# Side-chain requirements at the edge strand of a PqqD family protein

An isoleucine on an edge strand marked the centre of this site on a PqqD family protein from Hyphomicrobiales. In the starting model, a 63-residue minibinder paired a short strand with its backbone and covered its side chain with a helix. Every structure and effect reported here came from prediction, not measurement.

Target sequence: MSVGEDFANSVYSLSEQTSLQALGEDEGGVLLKLESGEIYTINDTACAFLANLDGHRNVRDCIGPILADFDVDEATLLSDLEELVVELEAESLVTKS

Starting binder: QNLDDDFIEGPMARGAPNAEESLEYLARRIRKARRAGKVEVERALIRAFDEYLEHYIAWLASQ

A model of the two together, with the target as the first chain:
């Protein structure tokens, strides 16, 4: 049974049917789920995280630049991102490797 | 209150539930960015609109 602690070592990528558009200037981004036509809005932190998913680096490596750029501690960020990824997986917006 | 219309209360929220509402949602966001003079934001939203519209038209053609 692996829970929580494996998240930081997990590898994710955006699903093929998902398009991310960062808006810039602290406006976060939008995710387009092309199959359904659904749009989600995401904040700056989520946008930066998802933009770093490449299917090769684990979560801990993906958040390094975010910790450098945002005023947030690692434990809080990991907890928030774990919750986000549960939602994204439920909508098939990300894929775990 | 000083809440921005683009503010979301968390990392993610649903903006639109289907193709037609998604195009309307993006058009609204484009007009808002234009009125605010946020040229980079407007252009990014136009790219999103154009990308989604292309997929939607292809889907219609496949029906």
């Amino acid at each position: 049974m692996s829970v929580g602690e494996d998240f930081a070592n997990s590898v994710y990528s955006l699903s093929e049917q998902t398009s991310l558009q960062a808006l810039g200037e602290d406006e976060g981004g939008v995710l387009l789920k092309l199959e359904s036509g659904e749009i989600y809005t995401i904040n700056d932190t989520a946008c930066a995280f998802l933009a770093n998913l490449d299917g090769h680096r684990n979560v801990r490596d993906c958040i390094g630049p975010i910790l450098a750029d945002f005023d947030v501690d690692e434990a809080t960020l990991l907890s928030d991102l774990e919750e986000l990824v549960v939602e994204l997986e439920a909508e098939s917006l990300v894929t775990k490797s | 209150q000083n809440l921005d219309d683009d503010f979301i209360e968390g990392p993610m929220a649903r903006g639109a539930p289907n193709a037609e509402e998604s195009l309307e949602y993006l058009a609204r966001r484009i007009r808002k960015a234009r009125r605010a003079g946020k040229v980079e934001v407007e252009r990014a939203l136009i790219r999103a609109f154009d990308e989604y519209l292309e997929h939607y038209i292809a889907w219609l053609a496949s029906q």

Each candidate carried binder substitutions made on the current lead, initially the starting design, and was compared with it.

## The binder strand and its preceding loop

A13T replaced an alanine whose backbone hydrogen-bonded to target Thr41. Checked in silico, it looked like a wash. Threonine kept the pairing and added a hydrogen bond to Thr41, which perhaps merely replaced bonds to water.

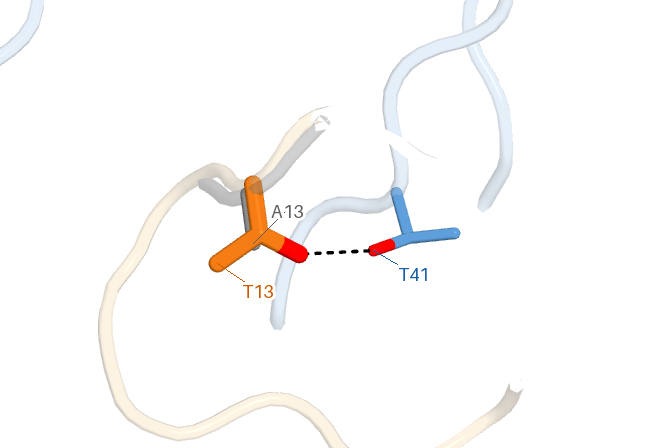
A13T beside target Thr41, with the old side chain gray, the new one orange and target residues blue. The close-ups each come from a single predicted structure, whose polar contacts are dashed; the discussion ignores those that don't recur across predictions.

F7P changed a loop phenylalanine with no persistent target contact. Binding was expected to increase, and this candidate became the current lead. Proline made no lasting contact either, so any benefit was probably indirect, possibly a stiffer loop.

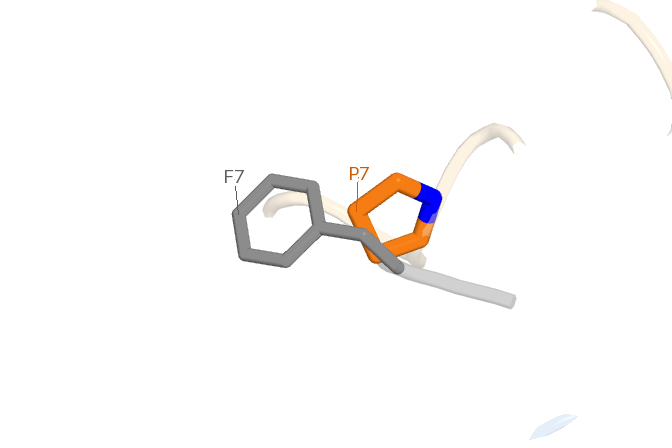
F7P, with no target residue near enough to draw.

In I8A+R29V, the isoleucine had rested against target Thr41, Ile42 and Asn43, while the helical arginine had only grazed Leu23, Glu27, Val30 and Thr41. This variant was predicted to bind far less tightly. Valine reached target Leu23, but alanine lost the isoleucine's contacts. That lost packing was a plausible cause, although neither substitution was tested alone.

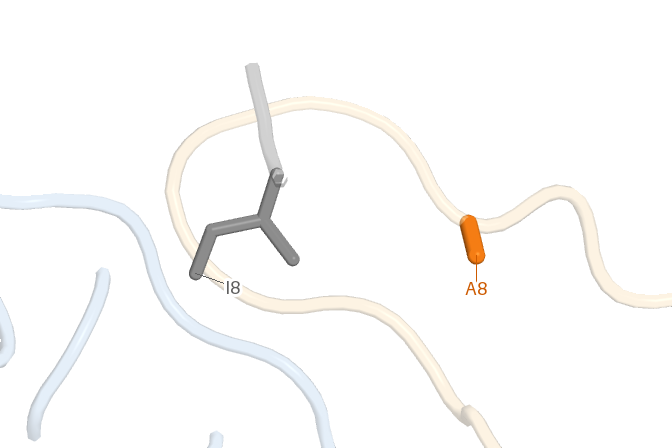
I8A, with the old binder overlaid on the new pose and no target residue within drawing range.

## The second helix

E40S+E51D altered two glutamates: binder Glu40 lay against the like-charged target Glu25, with a backbone hydrogen bond to it, and binder Glu51 hydrogen-bonded to target Ser19. In the models, the pair appeared neutral. Serine only brushed target Leu23 and Glu25, and the shorter aspartate lost Ser19. Relief of repulsion may have offset the lost bonds, or neither mattered much.

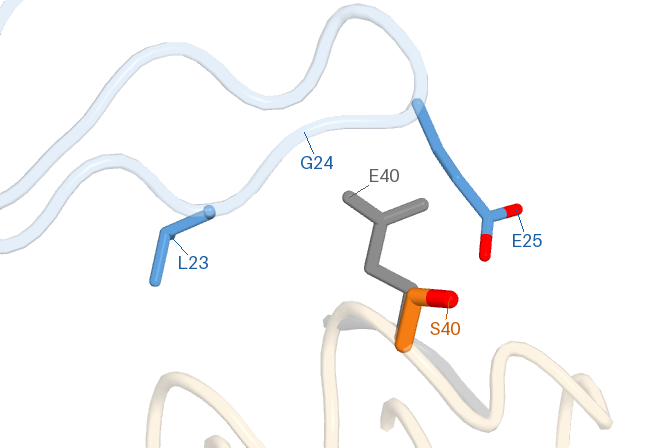
E40S near target Leu23, Gly24 and Glu25.

E40F+L45E replaced the same Glu40 and a leucine that touched target Leu23. Computationally, this looked like a severe downgrade, and no reliable complex emerged. Putting a charge into a hydrophobic contact was probably costly, but the phenylalanine could also have contributed.

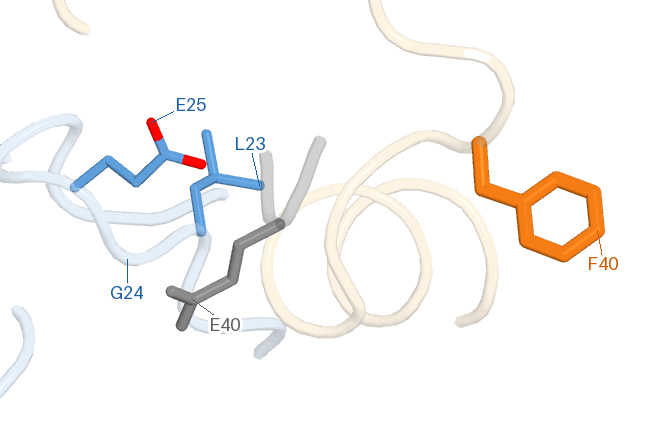
E40F superimposed on the earlier pose, near target Leu23, Gly24 and Glu25.

## The strand and the first helix

A16G removed the methyl group from a residue paired through its backbone with target Ile39. Binding was expected to decrease. The pairing survived, so the contacts offered no explanation; glycine's flexibility may have made the strand costlier to order.

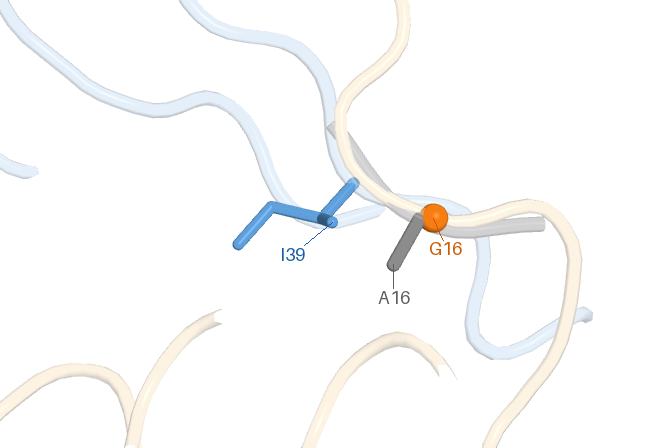
A16G beside target Ile39.

M12I changed a methionine nestled among target Tyr40, Ile42, Glu87 and Leu88. The variant was predicted to bind about as tightly as the current lead. Isoleucine kept Tyr40 and Ile42 and traded the others for Leu84, suggesting that another aliphatic group of similar size could serve.

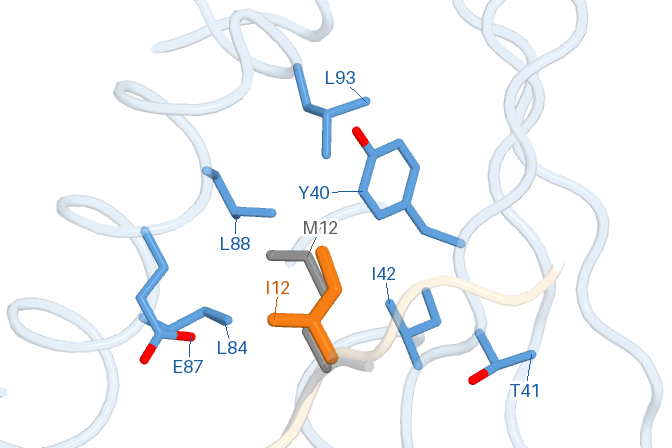
M12I among target Tyr40, Ile42, Leu84, Glu87 and Leu88.

In S22Y+E40H, the serine had hydrogen-bonded to the backbone of target Gly37 and touched Ile39, while the glutamate had adjoined target Glu25. The pair appeared to compromise predicted binding badly, leaving no trustworthy placement. Tyrosine may have been too large for a position so near the target backbone, though histidine's share was unknown.

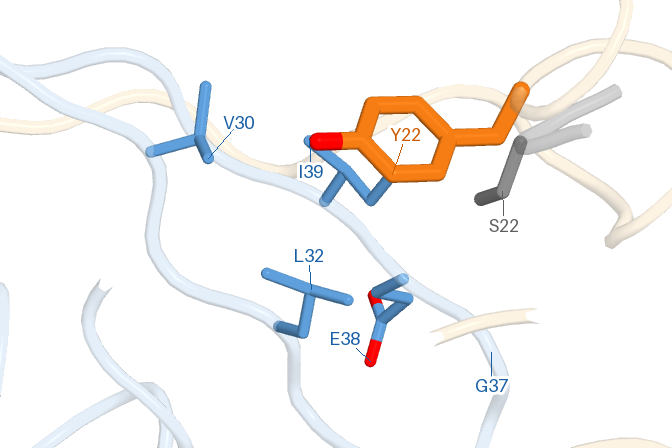
S22Y overlaid on the earlier pose, near target Gly37, Glu38 and Ile39.

M12Y returned to the methionine between target Tyr40, Ile42, Glu87 and Leu88. In silico, it looked like a downgrade. Tyrosine gained Leu84 but lost Ile42, which both methionine and isoleucine had reached. The rigid ring probably fitted this hollow less well.

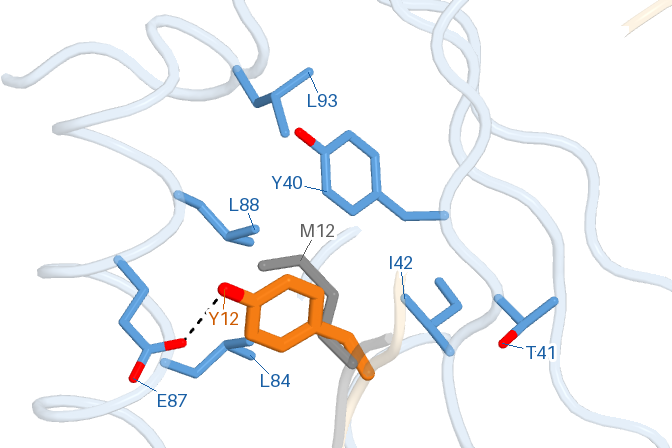
M12Y among target Tyr40, Ile42, Leu84, Glu87 and Leu88.

A19F enlarged an alanine that only skimmed target Ser36 and Gly37. Binding was expected to rise, and the candidate became the current lead. The ring lay across target Glu35, Ser36 and Gly37, while binder Tyr52 gained hydrogen bonds to the backbones of target Lys33 and Glu38. Covering this turn, where glycine leaves the backbone exposed, probably seated the binder more closely.

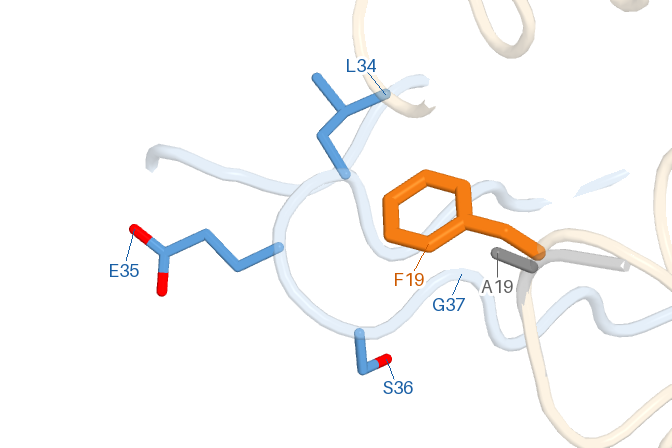
A19F at the target turn formed by Leu34, Glu35, Ser36 and Gly37.

## The amino-terminal loop

E9A shortened a glutamate that had no consistent target partner. The variant was predicted to bind as tightly as the current lead. The loop shifted: alanine met target Thr45, Ala46 and Leu81, while binder Pro11 lost target Asn43 and Leu84. These gains and losses apparently cancelled.

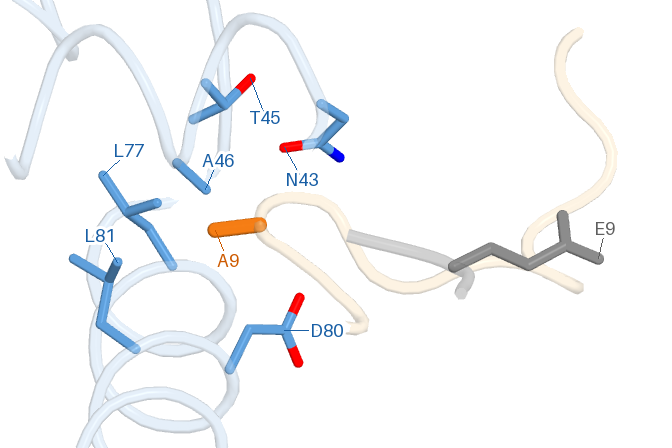
E9A near target Thr45, Ala46 and Leu81, with the old binder overlaid on the new pose.

D4N removed the charge from an aspartate that likewise lacked stable target contacts. It appeared neutral in the calculations. Asparagine found no partner either, consistent with a position outside the interface.

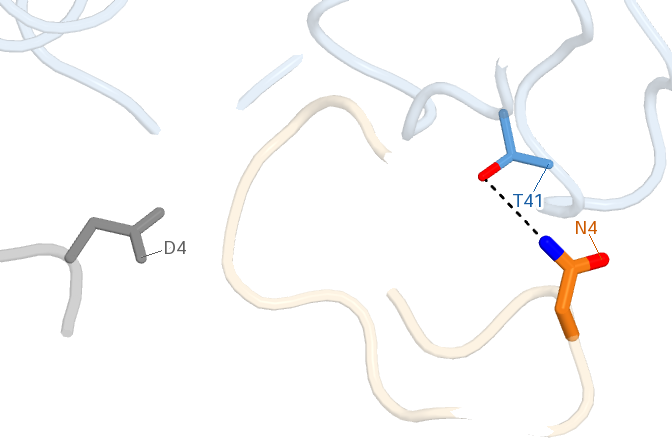
D4N and target Thr41, with the old binder superimposed on the new pose.

E9H revisited the unengaged Glu9. Examined computationally, it made no clear difference. Histidine formed no lasting contact, and together with the alanine result this suggested a permissive position.

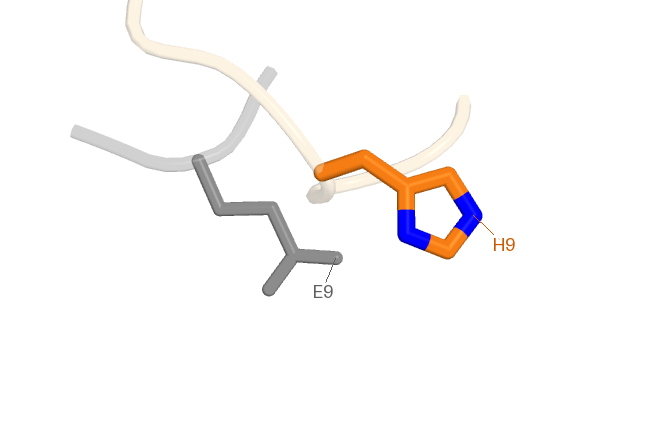
E9H, with the old binder overlaid on the new pose and no target residue close enough to show.

## The helical face and its connecting loop

E40R reversed the charge of the glutamate that touched target Glu25 and hydrogen-bonded to it through the backbone. Binding was expected to stay level. Arginine retained that bond but formed no salt bridge, which may explain why the opposite charge brought nothing.

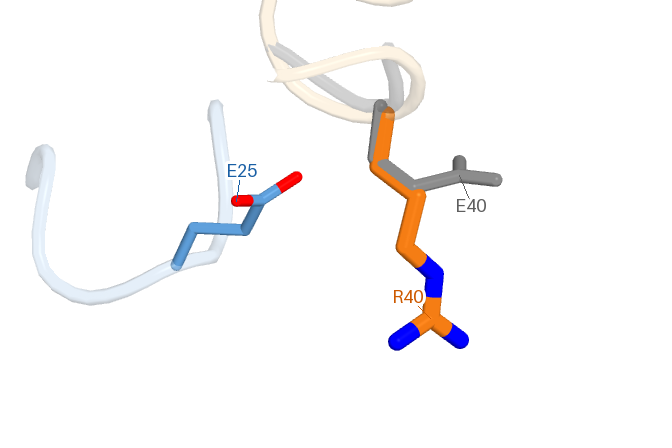
E40R beside target Glu25.

P7Q+L26Y replaced the loop proline, which had no regular target contact, and a leucine resting against target Ile39. This variant was predicted to bind more tightly and became the current lead. Glutamine remained unengaged, whereas tyrosine kept Ile39 and hydrogen-bonded to target Gln21. Binder Phe19 and Tyr25 also gained hydrogen bonds to target Ser36 and Thr41, respectively, although binder Arg14 lost a salt bridge to target Glu91. Tyrosine's combination of ring and hydroxyl offered the likelier explanation, but it was not isolated. Proline was evidently not essential in this background.

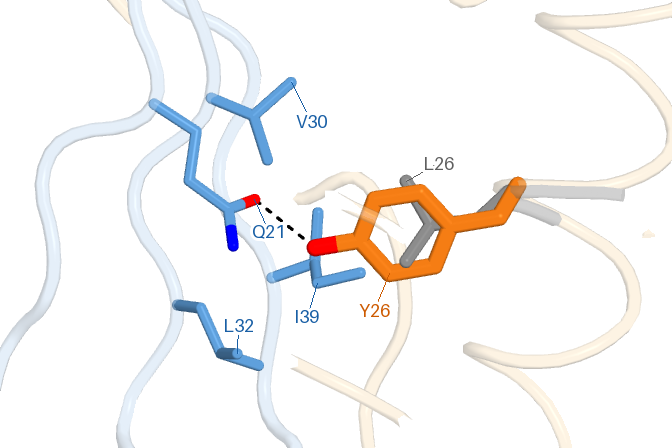
L26Y among target Gln21, Val30, Leu32 and Ile39.

A48N enlarged an alanine that sat against target Gln21 and made a backbone hydrogen bond to it. The substitution appeared to weaken modelled binding sharply, and the binder could not be placed with confidence. The helix probably ran too close to the target to admit a larger, polar group.

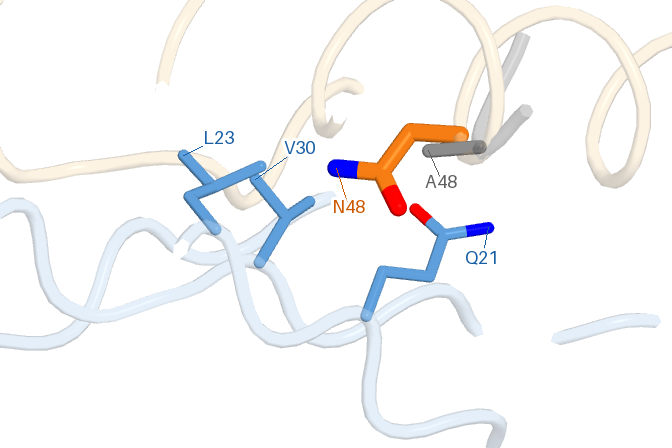
A48N superimposed on the earlier pose, near target Gln21, Leu23 and Val30.

K38A removed a loop lysine that formed a salt bridge with target Glu27. In silico, it looked like a major downgrade, with no dependable bound arrangement. The charge pair probably anchored this end of the binder against the target's acidic loop.

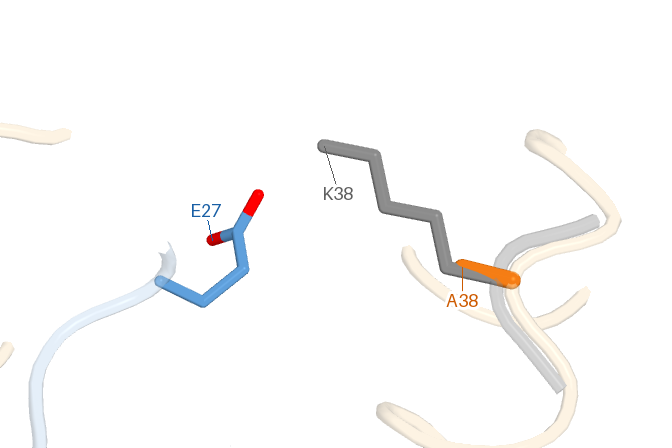
K38A overlaid on the earlier pose, beside target Glu27.

## What the site asks of a binder

The best design overall carried F7Q+A19F+L26Y relative to the start. It was predicted to bind far better than the starting design, with a confidently modelled interface.

Final binder: QNLDDDQIEGPMARGAPNFEESLEYYARRIRKARRAGKVEVERALIRAFDEYLEHYIAWLASQ

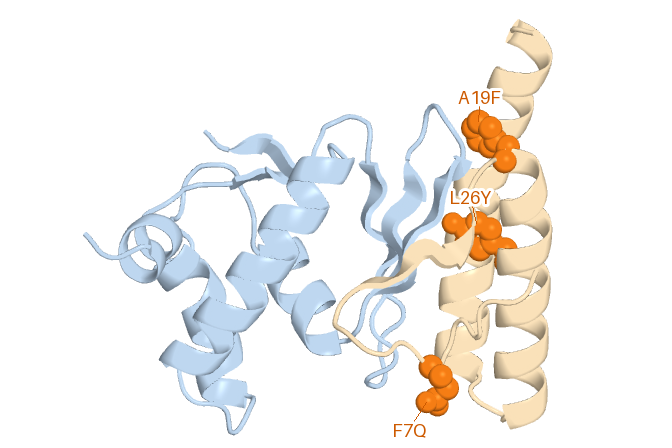
The final complex, with the target pale blue, the binder pale orange and side chains that differ from the start as orange spheres.

The predictions favored a binder strand paired with target Ile39 and Thr41, with alanine rather than glycine at binder position 16. Position 12 needed a medium-sized aliphatic side chain, methionine or isoleucine, to reach target Tyr40 and Ile42; tyrosine fared worse. Aromatic rings were better placed on the first helix: phenylalanine at 19 over the target's Glu35–Gly37 turn and, probably, tyrosine at 26 between target Ile39 and Gln21.

The models also favored a small residue at binder position 48, facing target Gln21, and a lysine at 38, opposite target Glu27. Paired substitutions suggested, less firmly, keeping binder Ile8 and Leu45 large and hydrophobic and Ser22 small. Binder positions 4, 9, 13 and 40 each tolerated change without predicted gain. The changes to avoid were chiefly those expected to crowd a close approach, strip hydrophobic packing or break the salt bridge to the target's acidic loop.